# Side-chain swaps in a nanobody against RelG

The target is the bacterial toxin RelG: MPYELLIERHAEKDLKKLSSQLFSQIMAKIRALAMNPHPRGSRKISGSARDWRLRVGNYRILYEVDNRANTVTIMRVKHRKDVYRDL

The starting nanobody, numbered sequentially along its chain: QVQLVESGGGLVQAGGSLRLSCAASGSISSIFLLGWYRQAPGKERELVAAILIRIDSTYYADSVKGRFTISRDNAKNTVYLQMNSLKPEDTAVYYCAADLYGSIPRYWGQGTQVTVSS

The predicted pose of the binder on its target:
Amino acid sequence: MPYELLIERHAEKDLKKLSSQLFSQIMAKIRALAMNPHPRGSRKISGSARDWRLRVGNYRILYEVDNRANTVTIMRVKHRKDVYRDL
Amino acid sequence: QVQLVESGGGLVQAGGSLRLSCAASGSISSIFLLGWYRQAPGKERELVAAILIRIDSTYYADSVKGRFTISRDNAKNTVYLQMNSLKPEDTAVYYCAADLYGSIPRYWGQGTQVTVSS
Repeated sequence: MPYELLIERHAEKDLKKLSSQLFSQIMAKIRALAMNPHPRGSRKISGSARDWRLRVGNYRILYEVDNRANTVTIMRVKHRKDVYRDL
Repeated sequence: QVQLVESGGGLVQAGGSLRLSCAASGSISSIFLLGWYRQAPGKERELVAAILIRIDSTYYADSVKGRFTISRDNAKNTVYLQMNSLKPEDTAVYYCAADLYGSIPRYWGQGTQVTVSS
């Protein structure tokens, strides 16, 4: 059964910053996460119980998988350079 | 559950304009993305334009940027695609699509034919 897809407001704001070409690519990947939250290129974030990342070119989709609630929640969509800035 | 009904397609000369409408009904409060896709004969369905509802952000395929405008009426459940400077390569069936929070699969309208003659 597919997961329910949720998108945090901060992730929606991240999407606003994307070019239209990147938006199309990233939205396709986001929709696919609801069918399979562990596709090729995904990795669990070290030290987190539920947090994952998916690499899409120079961007990372940060998301949470909750198997009890059957949800995938998109938390952030960040350029890889911005990941270091937040650390 | 969302129903999407397109209208406004037709035959137009190159350089002309058309305005497509998509009326949405049903559980519309859950829609986060409304968009227009098109499919030309022998080709795959491609994104033309989309609007991210909560933040009112718009996106366009490179091939239509500057010629097409997506908009919606804030008081209505209707999204529009204004198509200007039409070219024969814009000929396709145009589909309205909605992505909802929590819902899979994506909802599609029935499609409306746009034909641009030389």

The structures and binding outcomes described here are predictions, with no laboratory measurement behind them.

## CDR2 and the helix around target E12

The first variant paired R54->H with I55->D in the nanobody's CDR2, and computed binding went down sharply. R54 had formed a salt bridge with target E12, while I55 lay against target E12 and K16. The variant could not be placed reliably, but giving up a positive charge and adding a negative one beside a glutamate was plausibly costly.

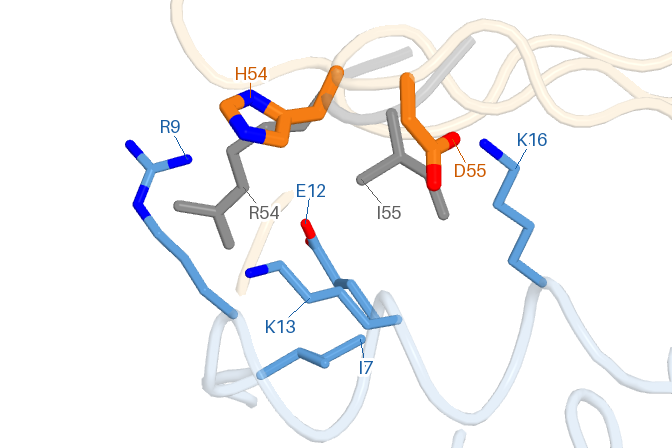
R54->H and I55->D on the earlier pose near target R9, E12 and K16, with old side chains gray, new ones orange and target residues blue. Only one of the repeated predictions is pictured each time, with dashes for its possible hydrogen bonds; the description keeps to bonds found in a majority of the models.

With R54->Y and S57->W, computed binding stayed about level. The pose shifted, and Y54 found no lasting contact. S57 had touched only target K16, whereas the much larger W57 covered target E12, L15, K16 and F23. That extra surface may have offset the lost salt bridge. The starting design remained the running best.

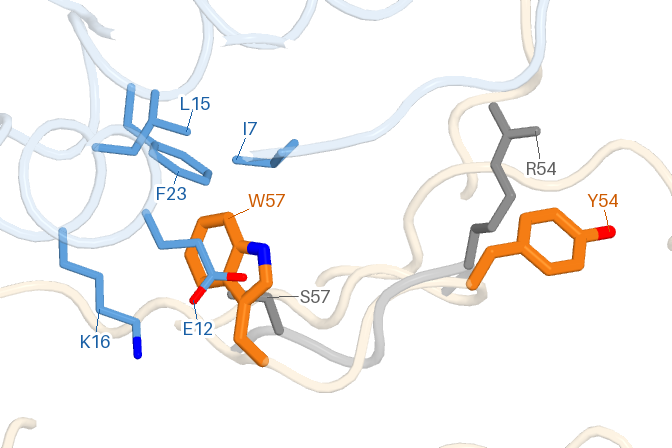
S57->W and R54->Y near target E12, L15, K16 and F23, with the old binder laid onto the new pose.

Combining L52->F with CDR3's I104->A sent computed binding up by a large margin. L52 had reached only target L15, but the phenyl ring also met target E12, K16 and F23. A104 gave up the isoleucine's contact with target A34. Fuller hydrophobic packing at 52 is the likelier explanation, although neither swap was tested alone. Both were carried into the new running best.

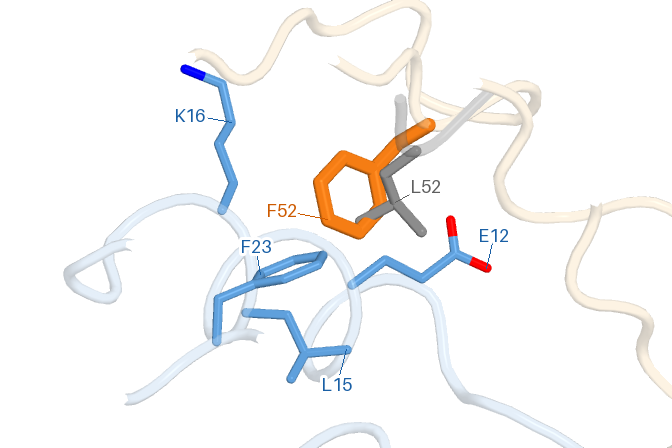
L52->F beside target E12, L15, K16 and F23.

## CDR3, Y59 and the surface around target R31

Computed binding went down steeply for Y101->R with R106->Q, both in CDR3. Y101 had rested on target I7 and hydrogen-bonded to target E12. R106 had leaned on target R31 despite their shared charge. No dependable pose emerged to show what the new side chains did.

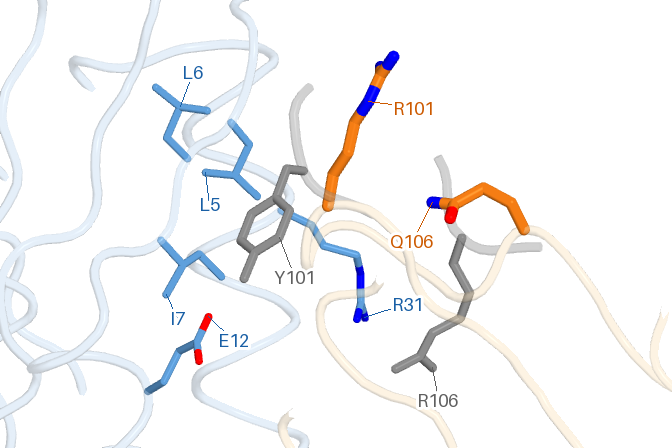
Y101->R and R106->Q with target L5, I7, E12 and R31.

D99->G with P105->E also took computed binding far down. D99 had touched target M27 and formed a salt bridge with target R31, which P105 only grazed. The pose was uncertain, but glycine cannot supply that charge pair, making its loss a reasonable suspect.

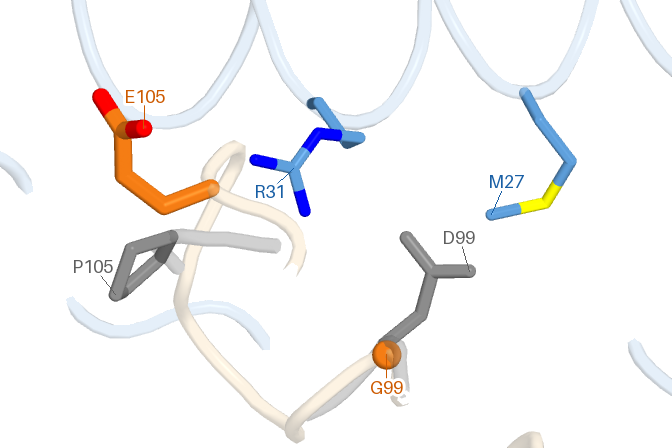
D99->G and P105->E on the earlier pose, near target M27 and R31.

For R54->Q, Y59->F and P105->F together, computed binding went down a long way. Neutral Q54 lost the salt bridge to target E12 and a hydrogen bond to the target's I7 backbone. F59 kept the ring contacts with target K16, L18, S20 and F23. Lacking a hydroxyl, however, it made none of the hydrogen bonds to the target backbone at L18, S19 and S20. F105 had no stable partner.

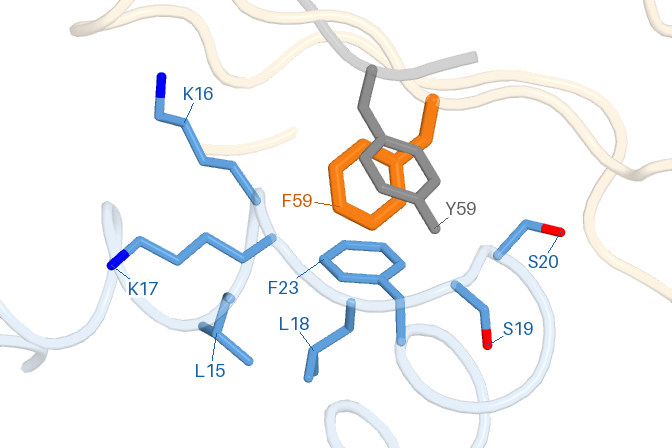
Y59->F among target K16, L18, S19, S20 and F23.

Pairing Y59->F with R106->G brought computed binding down. Again the ring stayed in place and its backbone hydrogen bonds vanished, while G106 scarcely reached target R31. Both phenylalanine variants suggest that the tyrosine hydroxyl matters, though neither isolated it.

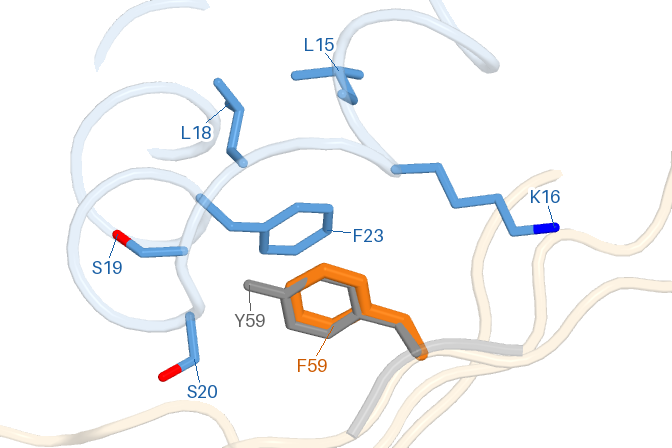
Y59->F beside target L18, S19, S20 and F23.

## CDR1, the hydrophobic center and the target's strand

Computed binding went down with F32->L, Y101->R and G102->Y. In CDR1, the smaller L32 kept target I7 but no longer reached target M27. R101 traded the tyrosine's contacts for a salt bridge with target E4 and a backbone hydrogen bond with target L5. Y102 touched target E4 but lost the glycine's own backbone bond to L5. The losses apparently outweighed the new charge pair.

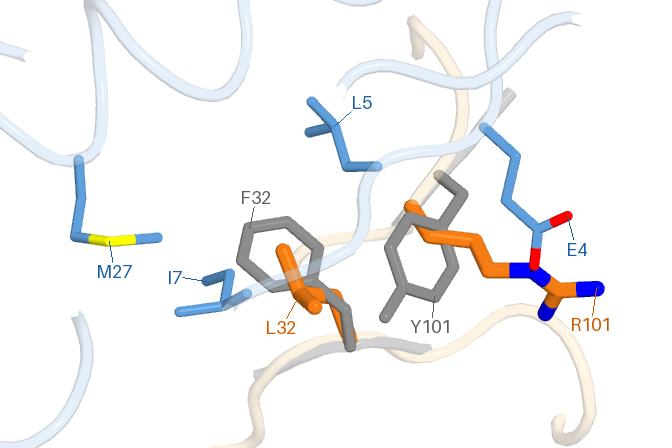
Y101->R and F32->L near target E4, L5, I7 and M27, with the old binder laid onto the new pose.

When F32->L came with R106->Q, computed binding went down heavily. The variant had no trustworthy pose. Leucine may cover the patch formed by target I7 and M27 less well than a ring does, but the two swaps' effects cannot be separated.

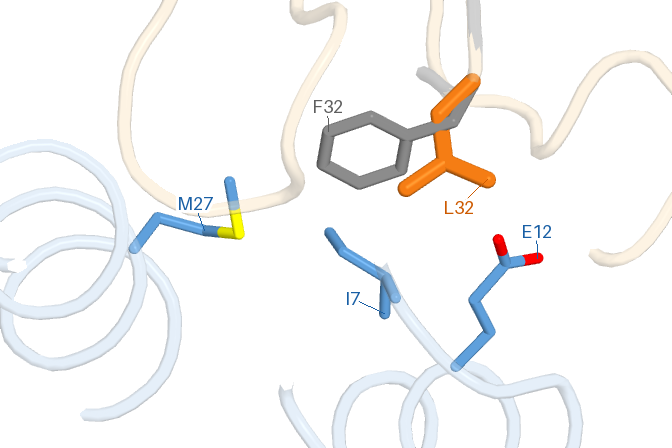
F32->L on the earlier pose, near target I7 and M27.

S57->T, Y101->R and P105->L drove computed binding far down. T57 moved from target K16 to a hydrogen bond with target E12, and L105 remained marginal to target R31. R101 lay along target E4 and L5 without a salt bridge, so it may have gained too little to replace the tyrosine's contacts with target I7 and E12.

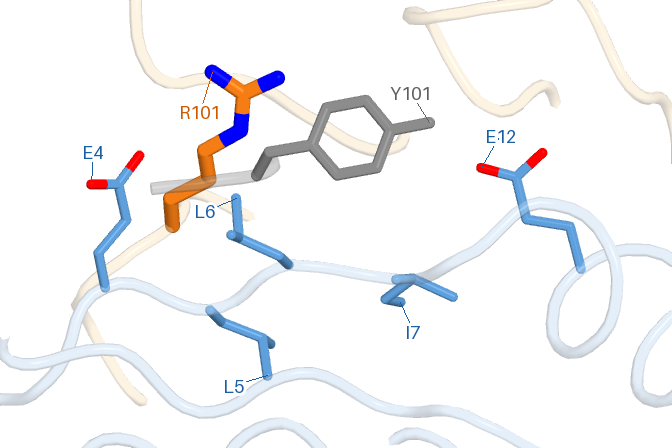
Y101->R near target E4, L5, I7 and E12.

Computed binding went down sharply after F52->E and G102->Y. The model could not settle on a pose. Glutamate would put a charge against hydrophobic target L15 and F23, close to the like-charged target E12. The glycine's backbone bond to target L5 may have suffered too.

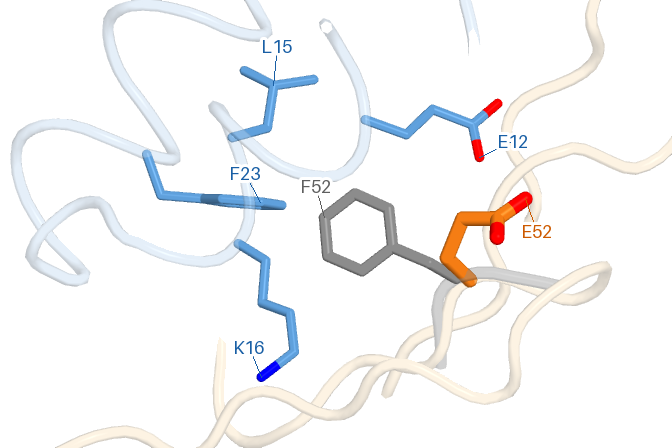
F52->E on the earlier pose, among target E12, L15, K16 and F23.

L33->P with F52->K likewise sent computed binding far down. Both original residues had touched target F23, and the variant's placement was unreliable. Proline could distort CDR1, and lysine probably suits this greasy site little better than glutamate.

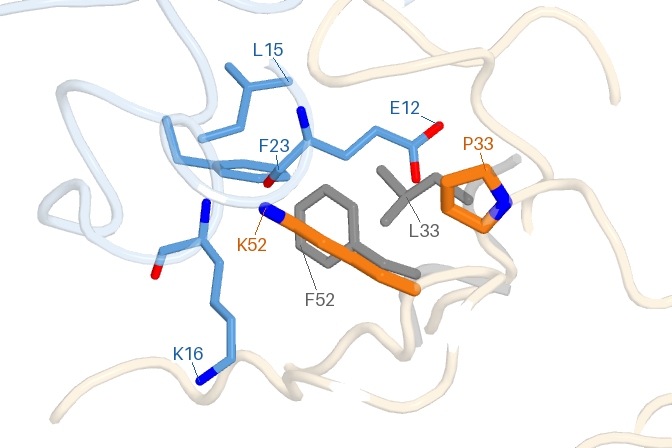
F52->K and L33->P on the earlier pose, near target L15, K16 and F23.

With Y101->R, P105->D and R106->Q, computed binding went down by a wide margin. R101 again lay on target E4 and L5 with no salt bridge. D105 only brushed target R31, while Q106 stayed against it without the charge repulsion. Elsewhere, nanobody F52 lost target K16 and nanobody D99 lost target M27, suggesting a looser fit.

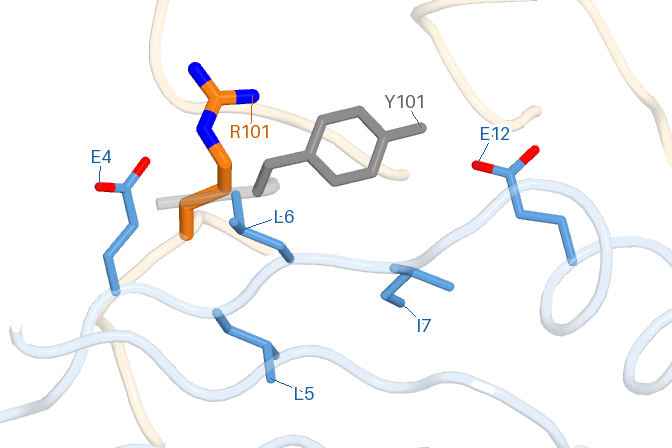
Y101->R alongside target E4, L5, L6 and I7.

The swaps L33->Q, R54->N and D99->G pushed computed binding steeply down. They removed the side chains that formed salt bridges with target E12 and R31, and placed a polar group where leucine had met target F23. With no credible pose, any of them could have been responsible.

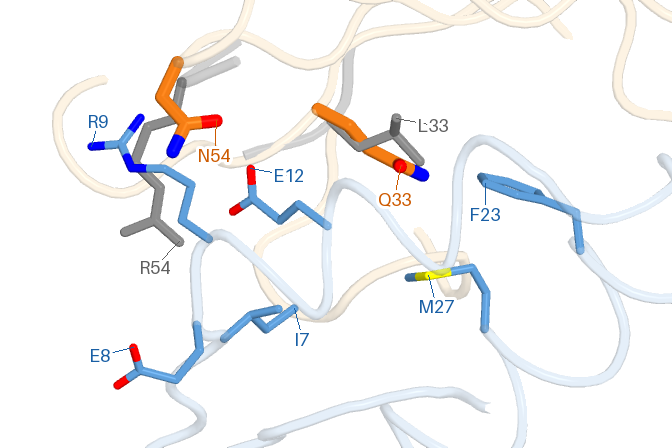
R54->N and L33->Q on the earlier pose, near target I7, E12 and F23.

## Target E8 and its neighbors

For I55->Y with P105->E, computed binding went up. The pose shifted, and Y55 spread over target E8, R9 and E12, where isoleucine had touched R9, E12 and K13. Nanobody R54 left the like-charged target R9 and now paired with target E8. E105 made no consistent contact, so the ring and the repositioning seem the likelier causes. Both swaps entered the running best.

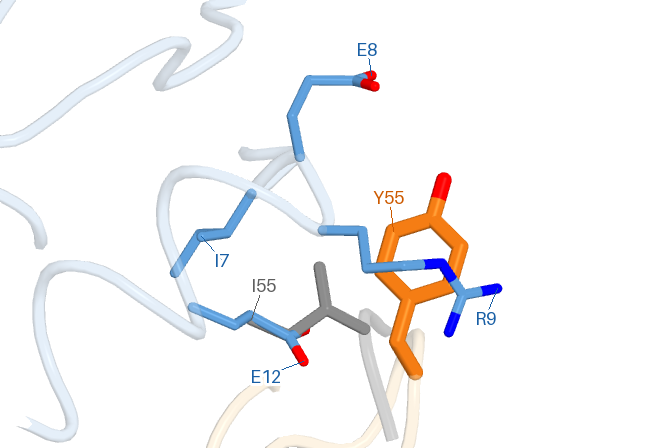
I55->Y beside target E8, R9 and E12, with the old binder laid onto the new pose.

Computed binding went far down with R54->H, Y55->A and D99->S. No reliable pose was found. The swaps presumably cost the salt bridges to target E8 and R31, along with the ring's cover over target E8, R9 and E12.

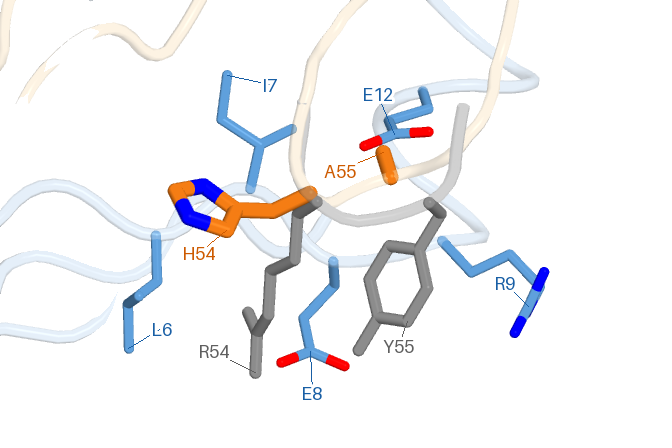
Y55->A and R54->H on the earlier pose, near target E8, R9 and E12.

S57->T, Y101->R and R106->Q together moved computed binding up. T57 kept a hydrogen bond to target E12 and added contact with target K16, to which nanobody T58 now hydrogen-bonded. R101 formed a salt bridge with target E4 and a backbone bond with target L5. Q106 rested on target R31 without repelling it.

Each of these swaps had appeared in variants that fared worse, so context probably mattered. In the shifted pose, Y101 already lay on target E4 and L5, with no bond to E12 left to lose. All three swaps joined the running best.

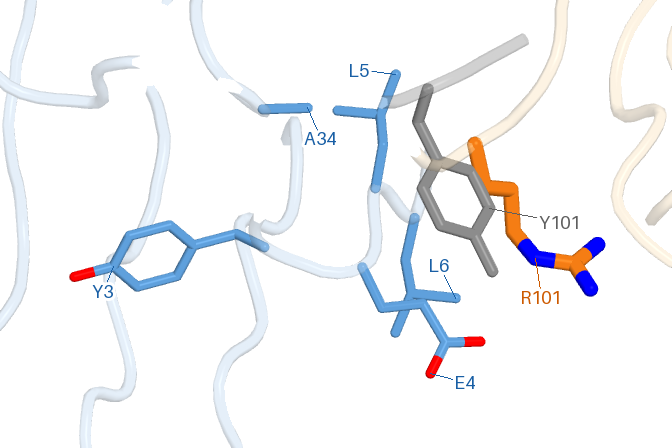
Y101->R beside target E4 and L5.

Y55->D with CDR3's S103->G took computed binding down sharply. D55 gained a salt bridge with target K16 but abandoned target E8, R9 and E12. Nanobody R54 switched from target E8 back to E12, and nanobody F52 lost target I7 and M27. Position 103 made only faint contact before and after, which suggests that the new charge pair was a poor trade for the ring.

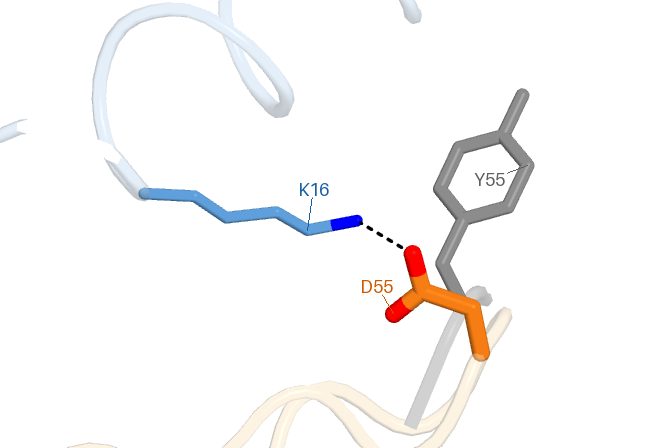
Y55->D and target K16, with the old binder laid onto the new pose.

Computed binding went down a long way for Y55->I, T57->N and R101->K. I55 reached only target R9. N57 hydrogen-bonded to target E12 and K16 but lost threonine's close packing, and K101 kept the backbone bond to target L5 without the salt bridge to E4. Nanobody R54 and F52 lost the same contacts as in the previous variant, hinting that Y55 helped hold their arrangement.

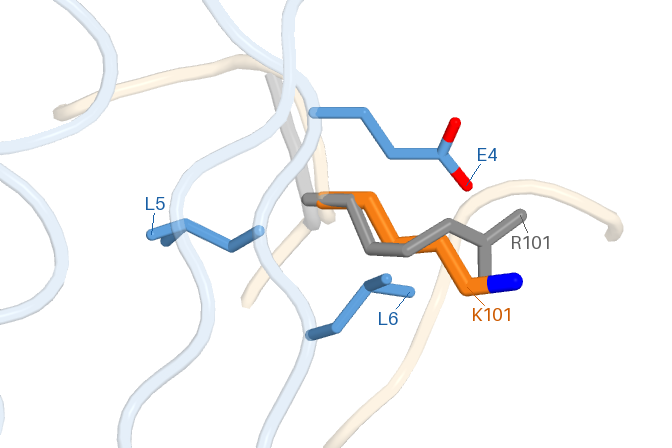
R101->K beside target E4, L5 and L6.

## What RelG wants from a binder

The best design overall carried L52->F, I55->Y, S57->T, Y101->R, I104->A, P105->E and R106->Q. Its computed binding was far above the start's, and its interface was modelled with confidence.

Its sequence: QVQLVESGGGLVQAGGSLRLSCAASGSISSIFLLGWYRQAPGKERELVAAIFIRYDTTYYADSVKGRFTISRDNAKNTVYLQMNSLKPEDTAVYYCAADLRGSAEQYWGQGTQVTVSS

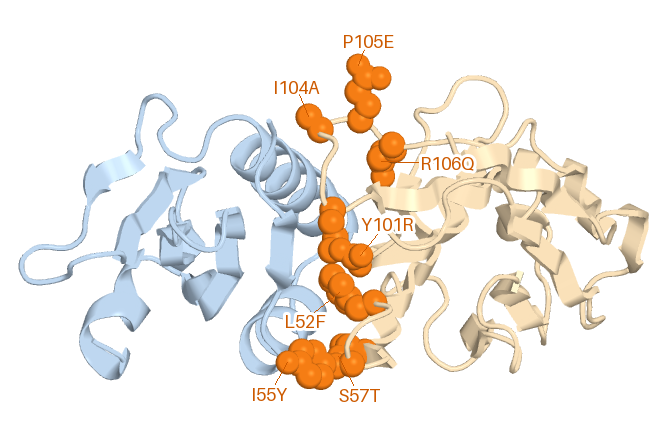
The final complex, with the target pale blue, the binder pale orange and side chains that differ from the start shown as orange spheres.

The predictions favor a hydrophobic center, with nanobody F32, L33 and F52 together covering target L5, I7, L15, F23 and M27. They also favor tyrosines on either side: Y55 over target E8, R9 and E12, and Y59 with its hydroxyl toward the target backbone from L18 to S20.

Around that center, the favored design matches charges, pairing nanobody R54 with target E8, D99 with target R31, and R101 with target E4. Nanobody T57 hydrogen-bonds to target E12, and neutral Q106 lies against target R31. T57, R101 and Q106 were favored only as a group, after the pose had shifted.

The predictions argue against a charge at nanobody position 52, smaller side chains at 32 or 55, and removing the Y59 hydroxyl or the D99 carboxylate. Replacing R54 was tolerated only alongside W57. Because every variant combined swaps, these preferences are inferences about individual positions.